# Swaps in a minibinder against bacterial phosphoheptose isomerase

The target is bacterial phosphoheptose isomerase.

Target sequence: MSDWNAWLDDYFKRFSPAFETDVYVKLKEFRELAINIRANGKKMMFAGNGASASISSHGAVDFTKQAKVRSMDFNEPNLITAFSNDYGYENWMARALECYADEGDAVVLTSVSGTSPNVVKAAEYARDHGLKIVTFSGKSPDNPLRGIGDINFWIGSFAYNVVEAVHMLWLTTVVDMVVGQAEYSVD

Starting minibinder: GREELNALLEELAAIADRIISDGEADELEAKELKEFVKGARTAKTEADQAEIIRHLRHVIDRV

The two are predicted to dock like this:
């Protein structure tokens, strides 16, 4: 491709839906949920696969460190392999929630497709056990993850990297909303 | 309201059908258009339908 400027213009336009004001309602809802979790002495648990695991791990760090909302993920190799080996890969996140979740806790589940069995089963577990549920998905609007949460973020794109970047963008936006500002010392 | 959203959706669906039938969308773009039209038609809430319609319009504009 010899016209990378046109290509870049098109590529960046794929992000435009992430900034529209109907997303603001969901961002504000998640902020209020996080504040309520903190006020009630509860915690948030983050999970996803691949890049969504990385987004989940760092989201837990930022919510804990910056927003002062106790948060964790389950991305410890011994836990993943033991639970996957003993219970099946599709069940490991749900079984981790079974071990770690308390009533009134929240779970934040991230999946580009919204169809990954381990993520969907974790969402179903959370629903059946009274956890608060936030989901991040993309691709098909009919994906099962999009319908399960109390708050469902969806970016209508089949571009994997755009979806992942938007998920991270929305998540860190909520961290900064809980902090109350975008510019602050990390010390 | 829902009536206005349904009218807009059917207008956009007709545009999407024309884009597909004229060969202006590749296979992946056609799939996106079809899935967003279907999702918007089956949306359970007005807010959900509006969100999907917004994305459908964005895809149409890119194609």
């Amino acid at each position: 491709m010899s016209d990378w400027n046109a290509w870049l213009d098109d590529y960046f336009k794929r992000f435009s839906p992430a900034f529209e004001t109907d997303v603001y309602v969901k961002l504000k809802e998640f902020r209020e949920l996080a504040i309520n979790i903190r006020a009630n002495g509860k915690k948030m648990m983050f999970a996803g696969n691949g890049a969504s695991a990385s987004i989940s791990s760092h989201g837990a760090v930022d919510f804990t460190k910056q927003a002062k909302v106790r948060s964790m993920d389950f991305n410890e190799p011994n836990l993943i392999t033991a639970f996957s080996n003993d219970y099946g890969y599709e069940n490991w996140m749900a079984r981790a929630l079974e071990c770690y979740a308390d009533e009134g806790d929240a779970v934040v589940l991230t999946s580009v497709s919204g169809t990954s069995p381990n993520v969907v089963k974790a969402a179903e577990y959370a629903r059946d056990h009274g956890l608060k549920i936030v989901t991040f998905s993309g691709k098909s609007p009919d994906n099962p993850l999009r319908g399960i949460g109390d708050i469902n973020f969806w970016i209508g794109s089949f571009a994997y990297n755009v979806v992942e970047a938007v998920h991270m963008l929305w998540l860190t936006t909520v961290v900064d909303m809980v902090v109350g500002q975008a510019e602050y010392s990390v010390d | 309201g829902r009536e206005e959203l349904n009218a807009l959706l059917e207008e956009l669906a007709a545009i999407a059908d024309r884009i597909i039938s004229d060969g202006e969308a590749d296979e992946l773009e056609a799939k996106e258009l079809k899935e967003f039209v279907k999702g918007a038609r089956t949306a359970k809430t007005e807010a959900d339908q509006a969100e999907i319609i917004r994305h459908l319009r964005h895809v149409i504009d890119r194609v």

Structures and binding changes alike come from computational prediction, not from laboratory measurement.

## Trial 1: R54P+R62I

R54P+R62I gives a predicted loss against the starting design and is dropped. In binder helix 3, Arg54 forms salt bridges with target Glu20 and Asp22 and a hydrogen bond to the target's Pro17 backbone. Pro54 merely rests against target Glu20, and proline may also strain the helix. Ile62 keeps contact with target Arg14 without facing it with a like charge, so position 54 is the likelier cause.

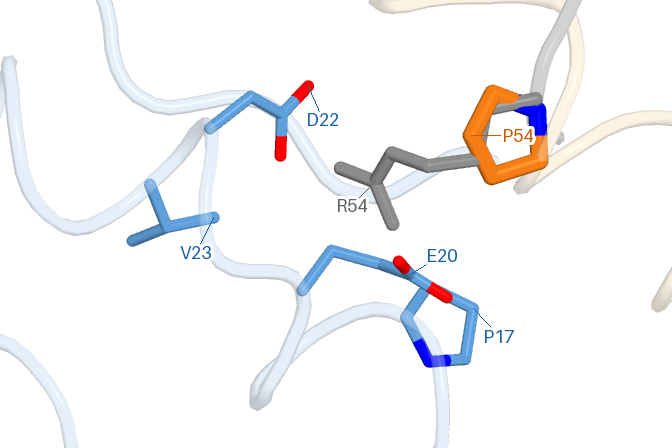
R54P near target Pro17, Glu20 and Asp22, with the old side chain gray, the new one orange and target residues blue. Throughout, dashed lines are the polar contacts of just the one model drawn; the text follows the consensus of the predictions, so the two can differ.

## Trial 2: E29D+E35H

Predicted affinity is higher with E29D+E35H, and both helix 2 swaps are carried forward. Glu29 has no lasting target contact, whereas Asp29 forms a salt bridge with target Arg14, despite lying near target Asp10. His35 trades the hydrogen bond from Glu35 to target Ser140 for contact with target Phe158, an aromatic surface suited to a flat ring. Either swap could account for the gain.

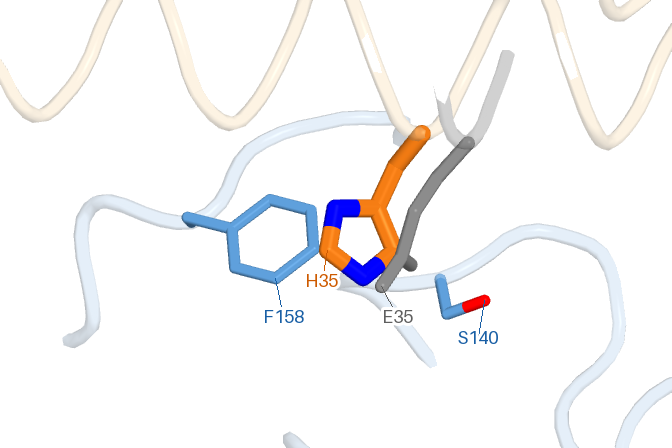
E35H beside target Ser140 and Phe158.

## Trial 3: E32Q+H35N+E51K+R54L

E32Q+H35N+E51K+R54L is a much poorer predicted binder than the best design so far. The variant cannot be placed reliably, so only the old contacts offer clues. Binder Glu51 pairs with target Lys26 and Arg146, which would probably repel a lysine, and leucine cannot replace Arg54 opposite target Asp22. The other swaps alter residues lying against target Phe158.

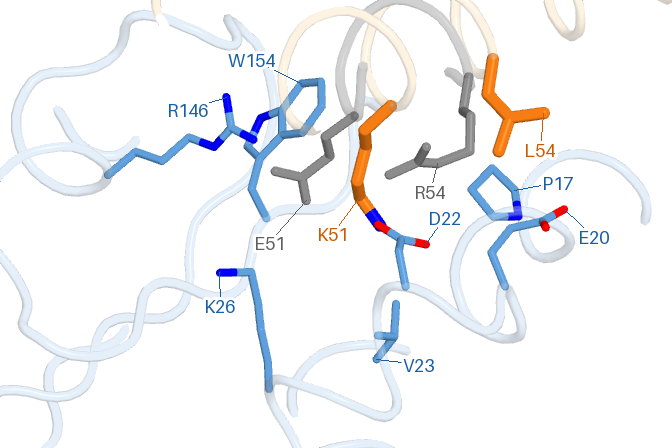
E51K and R54L with target Asp22, Lys26, Arg146 and Trp154.

## Trial 4: F36I+I52V+R54I

F36I+I52V+R54I lowers predicted affinity. Binder Phe36 sits against target Pro141, Trp154 and Gly156, while the smaller Ile36 only grazes the proline and glycine. Val52 retains the contacts of Ile52 with target Pro141 and Trp154, but Ile54 gives up the salt bridge to target Asp22. Binder Leu28 and Lys31 also lose touch with target Phe158, suggesting that helix 2 is less well seated.

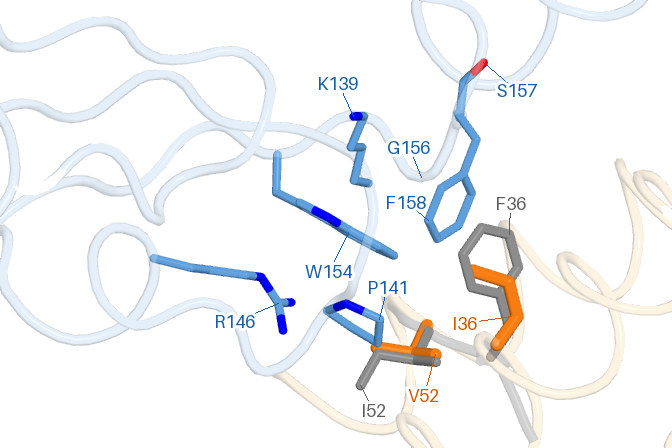
F36I and I52V near target Pro141, Trp154 and Gly156.

## Trial 5: E32Q+F36Y+R54Y

A large predicted loss follows E32Q+F36Y+R54Y, with no dependable bound arrangement. Tyr36 adds a hydroxyl that may be hard to accommodate beside target Pro141 and Trp154. Tyr54 lacks the charge that pairs with target Asp22, and Gln32 changes the group that hydrogen-bonds to the target's Phe158 backbone. Their effects cannot be separated.

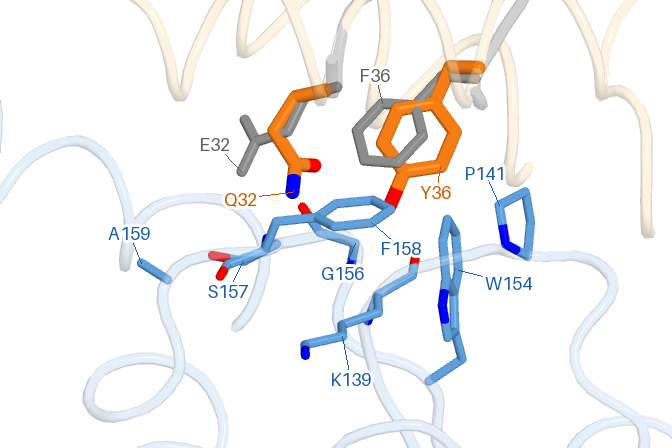
F36Y and E32Q laid onto the earlier design's pose, near target Pro141, Trp154 and Phe158.

## Trial 6: E32K+E51K+H55Q

With E32K+E51K+H55Q, predicted affinity is far lower, and the binder's position is uncertain. Both lysines reverse a charge, with Lys51 replacing the partner of target Lys26 and Arg146. Binder His55 lies against target Pro17, Trp154, Ile155 and Gly156, hydrogen-bonding to the glycine's backbone. Glutamine can also form hydrogen bonds, but without a ring it may cover this patch poorly.

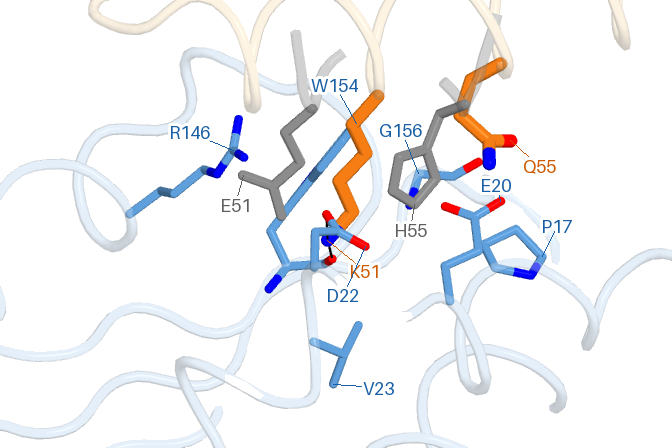
E51K and H55Q with target Pro17, Arg146, Trp154 and Gly156.

## Trial 7: H35N+E51D+R62S

H35N+E51D+R62S produces a large predicted loss and leaves the new contacts unresolved. Asp51 keeps its charge but may be too short to reach target Lys26 and Arg146. Asn35 removes the ring facing target Phe158. In the best design so far, Arg62 lies along target Asp10, Lys13 and Arg14 and forms a salt bridge with the aspartate, which serine cannot do.

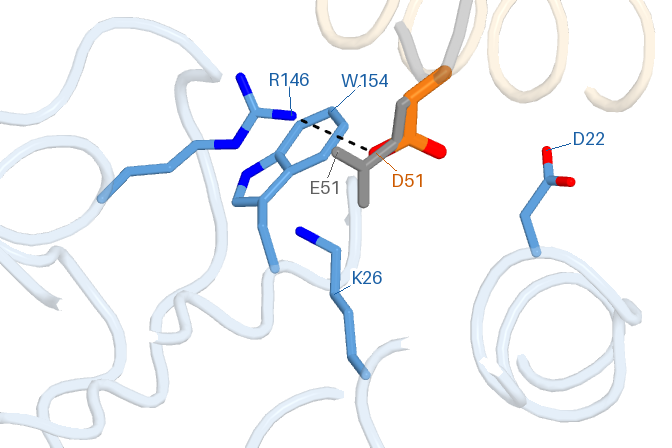
E51D near target Asp22, Lys26, Arg146 and Trp154.

## Trial 8: I52L+H55Y+H58Y

I52L+H55Y+H58Y makes a far poorer predicted binder, without a trustworthy pose. Leu52 changes the branching of the side chain facing target Pro141 and Trp154. The tyrosines enlarge the rings beside target Pro17, one replacing binder His58 and its hydrogen bond to target Glu20. Crowding along helix 3 is possible, but no single swap can be blamed.

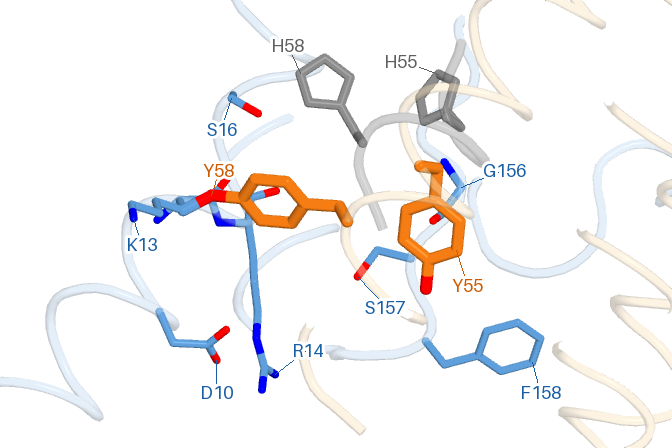
H55Y and H58Y with target Lys13, Arg14, Ser16 and Gly156.

## Trial 9: E32D+K38R+I52M

Predicted affinity falls sharply with E32D+K38R+I52M, and no clear binding mode emerges. The shorter Asp32 may miss the hydrogen bond that Glu32 makes to the target's Phe158 backbone. Flexible Met52 may fit target Pro141 and Trp154 less well than isoleucine. Binder Lys38 only brushes target Asp142, making its swap a less obvious cause.

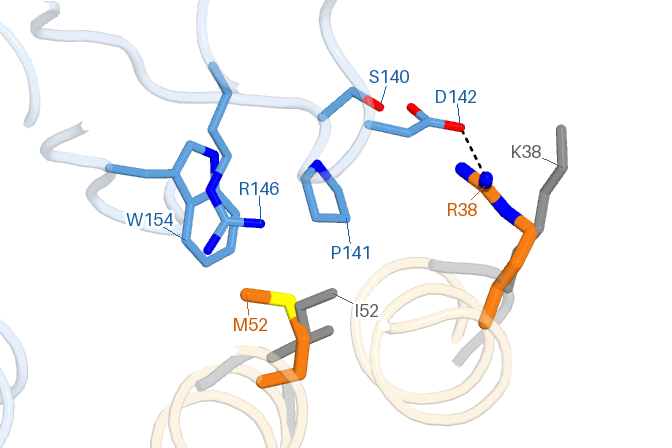
I52M and K38R near target Pro141, Asp142 and Trp154.

## Trial 10: I52V+H58F

I52V+H58F leaves predicted affinity essentially unchanged and is not carried forward. Val52 still meets target Pro141 and Trp154. Phe58 keeps the contacts of His58 with target Ser16 and Pro17, and leans on target Glu20 instead of hydrogen-bonding to it. Unless the swaps offset each other, that bond appears dispensable.

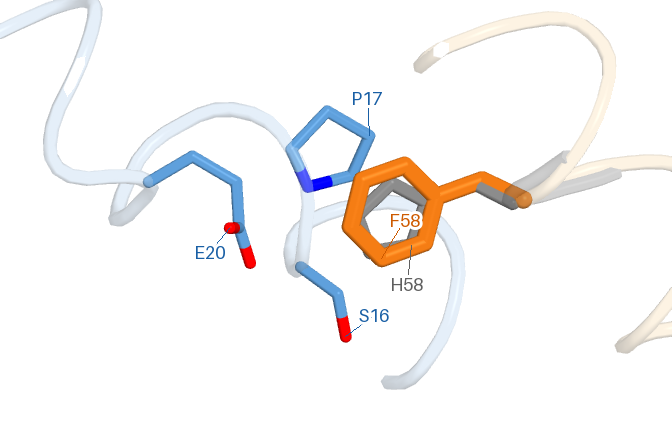
H58F beside target Ser16, Pro17 and Glu20.

## Trial 11: K31W+D48W+R62Y

The outcome of K31W+D48W+R62Y is a large predicted loss, with no reliable placement on the target. Bulky aromatics replace binder Lys31, which touches target Phe158, and binder Asp48 and Arg62, which pair with target Arg146 and Asp10 respectively. The added hydrophobic surface apparently does not make up for the missing charges.

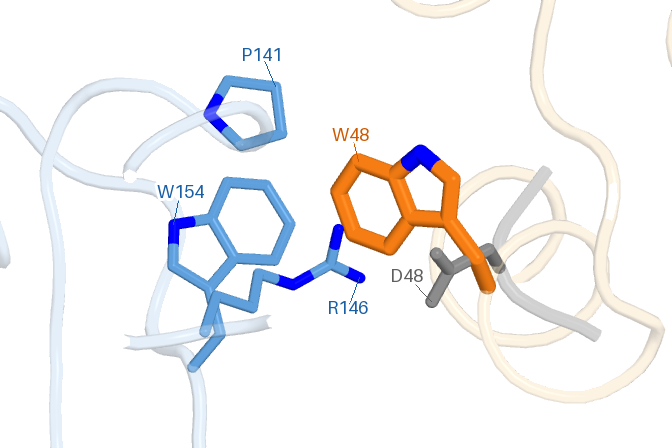
D48W laid onto the earlier design's pose, near target Pro141, Arg146 and Trp154.

## Trial 12: D29Y+K31H+E32D+H58N

D29Y+K31H+E32D+H58N has much lower predicted affinity, and its bound geometry is unclear. Tyr29 cannot keep the salt bridge to target Arg14, while His31 and Asp32 reshape the surface facing target Phe158. Asn58 removes the ring beside target Ser16 and Pro17. Disturbing helices 2 and 3 together may explain the size of the loss.

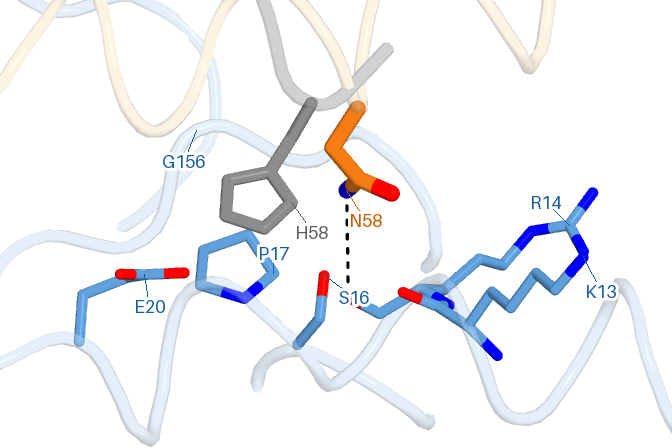
H58N with target Ser16, Pro17 and Glu20.

## Trial 13: D26G+L28M+K38Y+R62A

D26G+L28M+K38Y+R62A yields a much poorer predicted binder whose contacts cannot be assigned. Asp26, in a binder loop, and Lys38, in helix 2, only skim the target. More suspicion falls on Ala62, which cannot pair with target Asp10, and on Met28, which replaces a leucine resting on target Phe158 and Ala159.

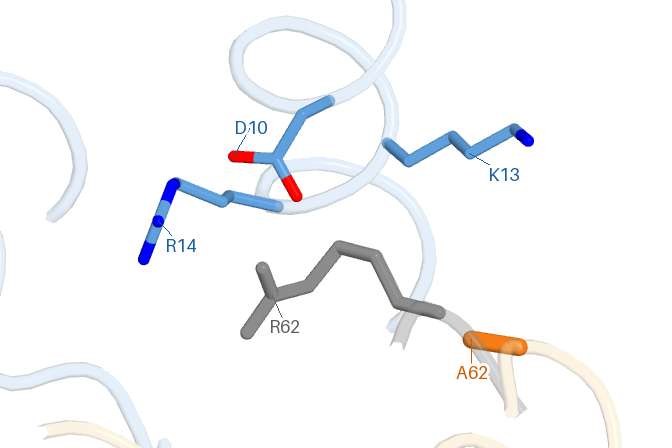
R62A laid onto the earlier design's pose, beside target Asp10, Lys13 and Arg14.

## Trial 14: H55F+H58K+R62V

For H55F+H58K+R62V the predicted loss is large, and the pose is unreliable. Phe55 retains a ring but has no polar group to bond with the target backbone, as His55 does at target Gly156. Lys58 removes the ring against target Pro17, and Val62 removes the charge opposite target Asp10. Each may contribute.

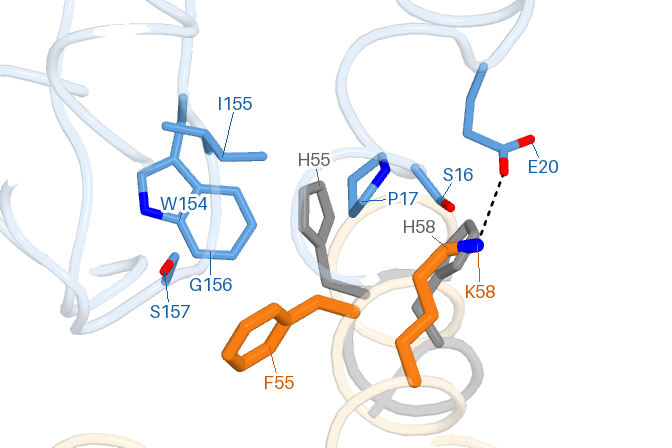
H55F and H58K near target Pro17, Glu20, Trp154 and Gly156.

## Trial 15: D26S+E27D+H55Y+R57I

D26S+E27D+H55Y+R57I is a better predicted binder and becomes the best design so far. Tyr55 covers the same target residues as His55, but its hydrogen bond goes to the backbone of target Trp154 instead of Gly156. Elsewhere, binder Glu32 gains a salt bridge with target Arg14, and binder Arg54 a hydrogen bond to the target's Pro17 backbone.

Ser26, Asp27 and Ile57 make no persistent target contact, so Tyr55 is the most plausible contributor, though it is not isolated. The loss in trial 8 therefore seems to depend on the swaps accompanying H55Y there.

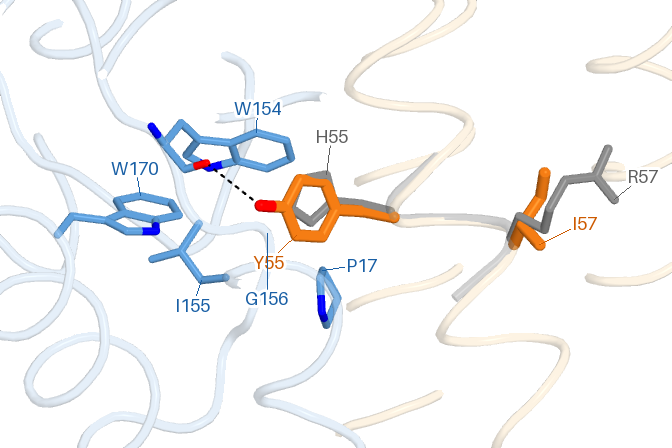
H55Y and R57I with target Pro17, Trp154, Ile155 and Gly156.

## Trial 16: E32G+F36R+H58R

Predicted affinity is far lower with E32G+F36R+H58R, and no convincing complex results. Gly32 removes the side chain that engages target Arg14, Ser157 and Phe158, and may loosen the helix. Arg36 brings a charge to the largely nonpolar patch at target Pro141 and Trp154, which is probably costly. Arg58 gives up the ring beside target Pro17.

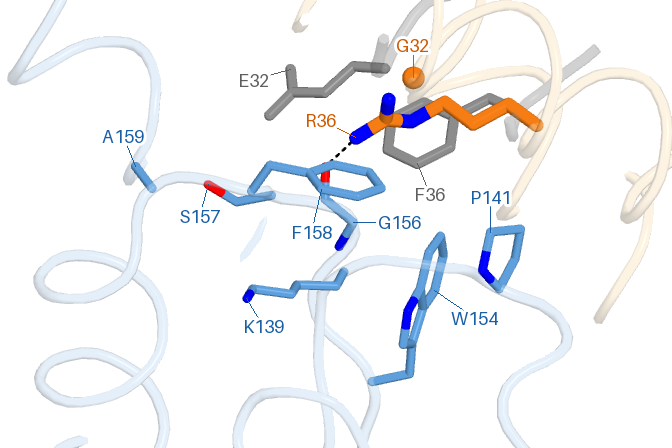
F36R and E32G near target Pro141, Trp154, Ser157 and Phe158.

## Trial 17: A14P+D22N+K34E

A14P+D22N+K34E gives a predicted gain and is kept. Binder positions 14 and 22, in helix 1, and 34, in helix 2, have no stable target contact before or after the swaps. Binder Leu28 gains contact with target Ala159, but the contacts do not really explain the result.

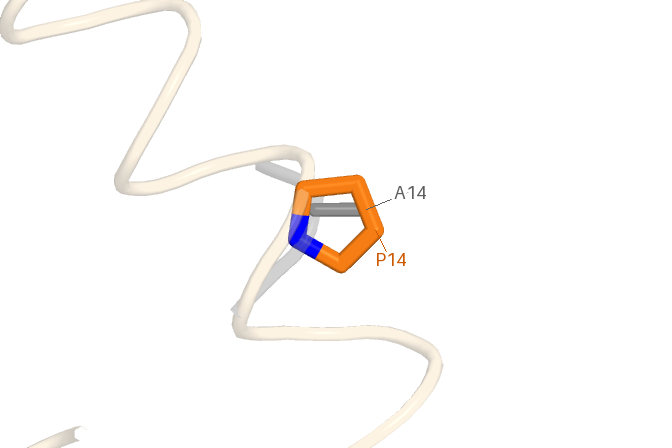
A14P, with no target residue close enough to be drawn.

## The design with A14P+D22N+D26S+E27D+E29D+K34E+E35H+H55Y+R57I

The best design overall combines the swaps of trials 2, 15 and 17. It is a far better predicted binder than the starting design, and its interface is modelled with confidence.

Final sequence: GREELNALLEELAPIADRIISNGEASDLDAKELEHFVKGARTAKTEADQAEIIRYLIHVIDRV

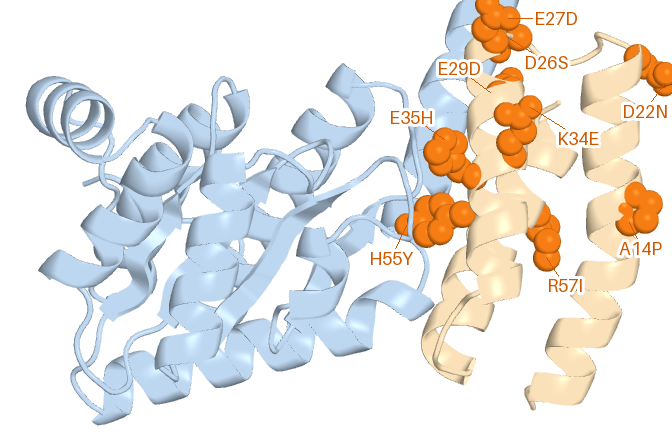
The whole final complex, with the target pale blue, the binder pale orange and side chains that differ from the start as orange spheres.

## What the predictions favor

At the center of the site, the predictions favor rings and compact hydrophobic side chains. Binder Phe36 and Ile52 cover target Pro141 and Trp154, with valine apparently tolerated at 52. Binder position 55 suits a ring that can hydrogen-bond to the target backbone, tyrosine in the best design, while 58 accepts histidine or phenylalanine beside target Pro17. Binder Leu28, Lys31, Glu32 and His35 gather around target Phe158, and in the final design the histidine also hydrogen-bonds to target Ser140.

Around this center, they favor complementary charges: binder Asp29 for target Arg14, binder Asp48 for target Arg146, binder Glu51 for target Lys26 and Arg146, binder Arg54 for target Glu20 and Asp22, and binder Arg62 for target Asp10.

The binder changes to avoid are shortening, neutralizing or reversing Glu32, shortening or reversing Glu51, replacing Phe36 with a smaller or more polar residue, and removing the charge at 48, 54 or 62. Each accompanies a predicted loss, but always alongside other swaps, so these single-position preferences remain inferences.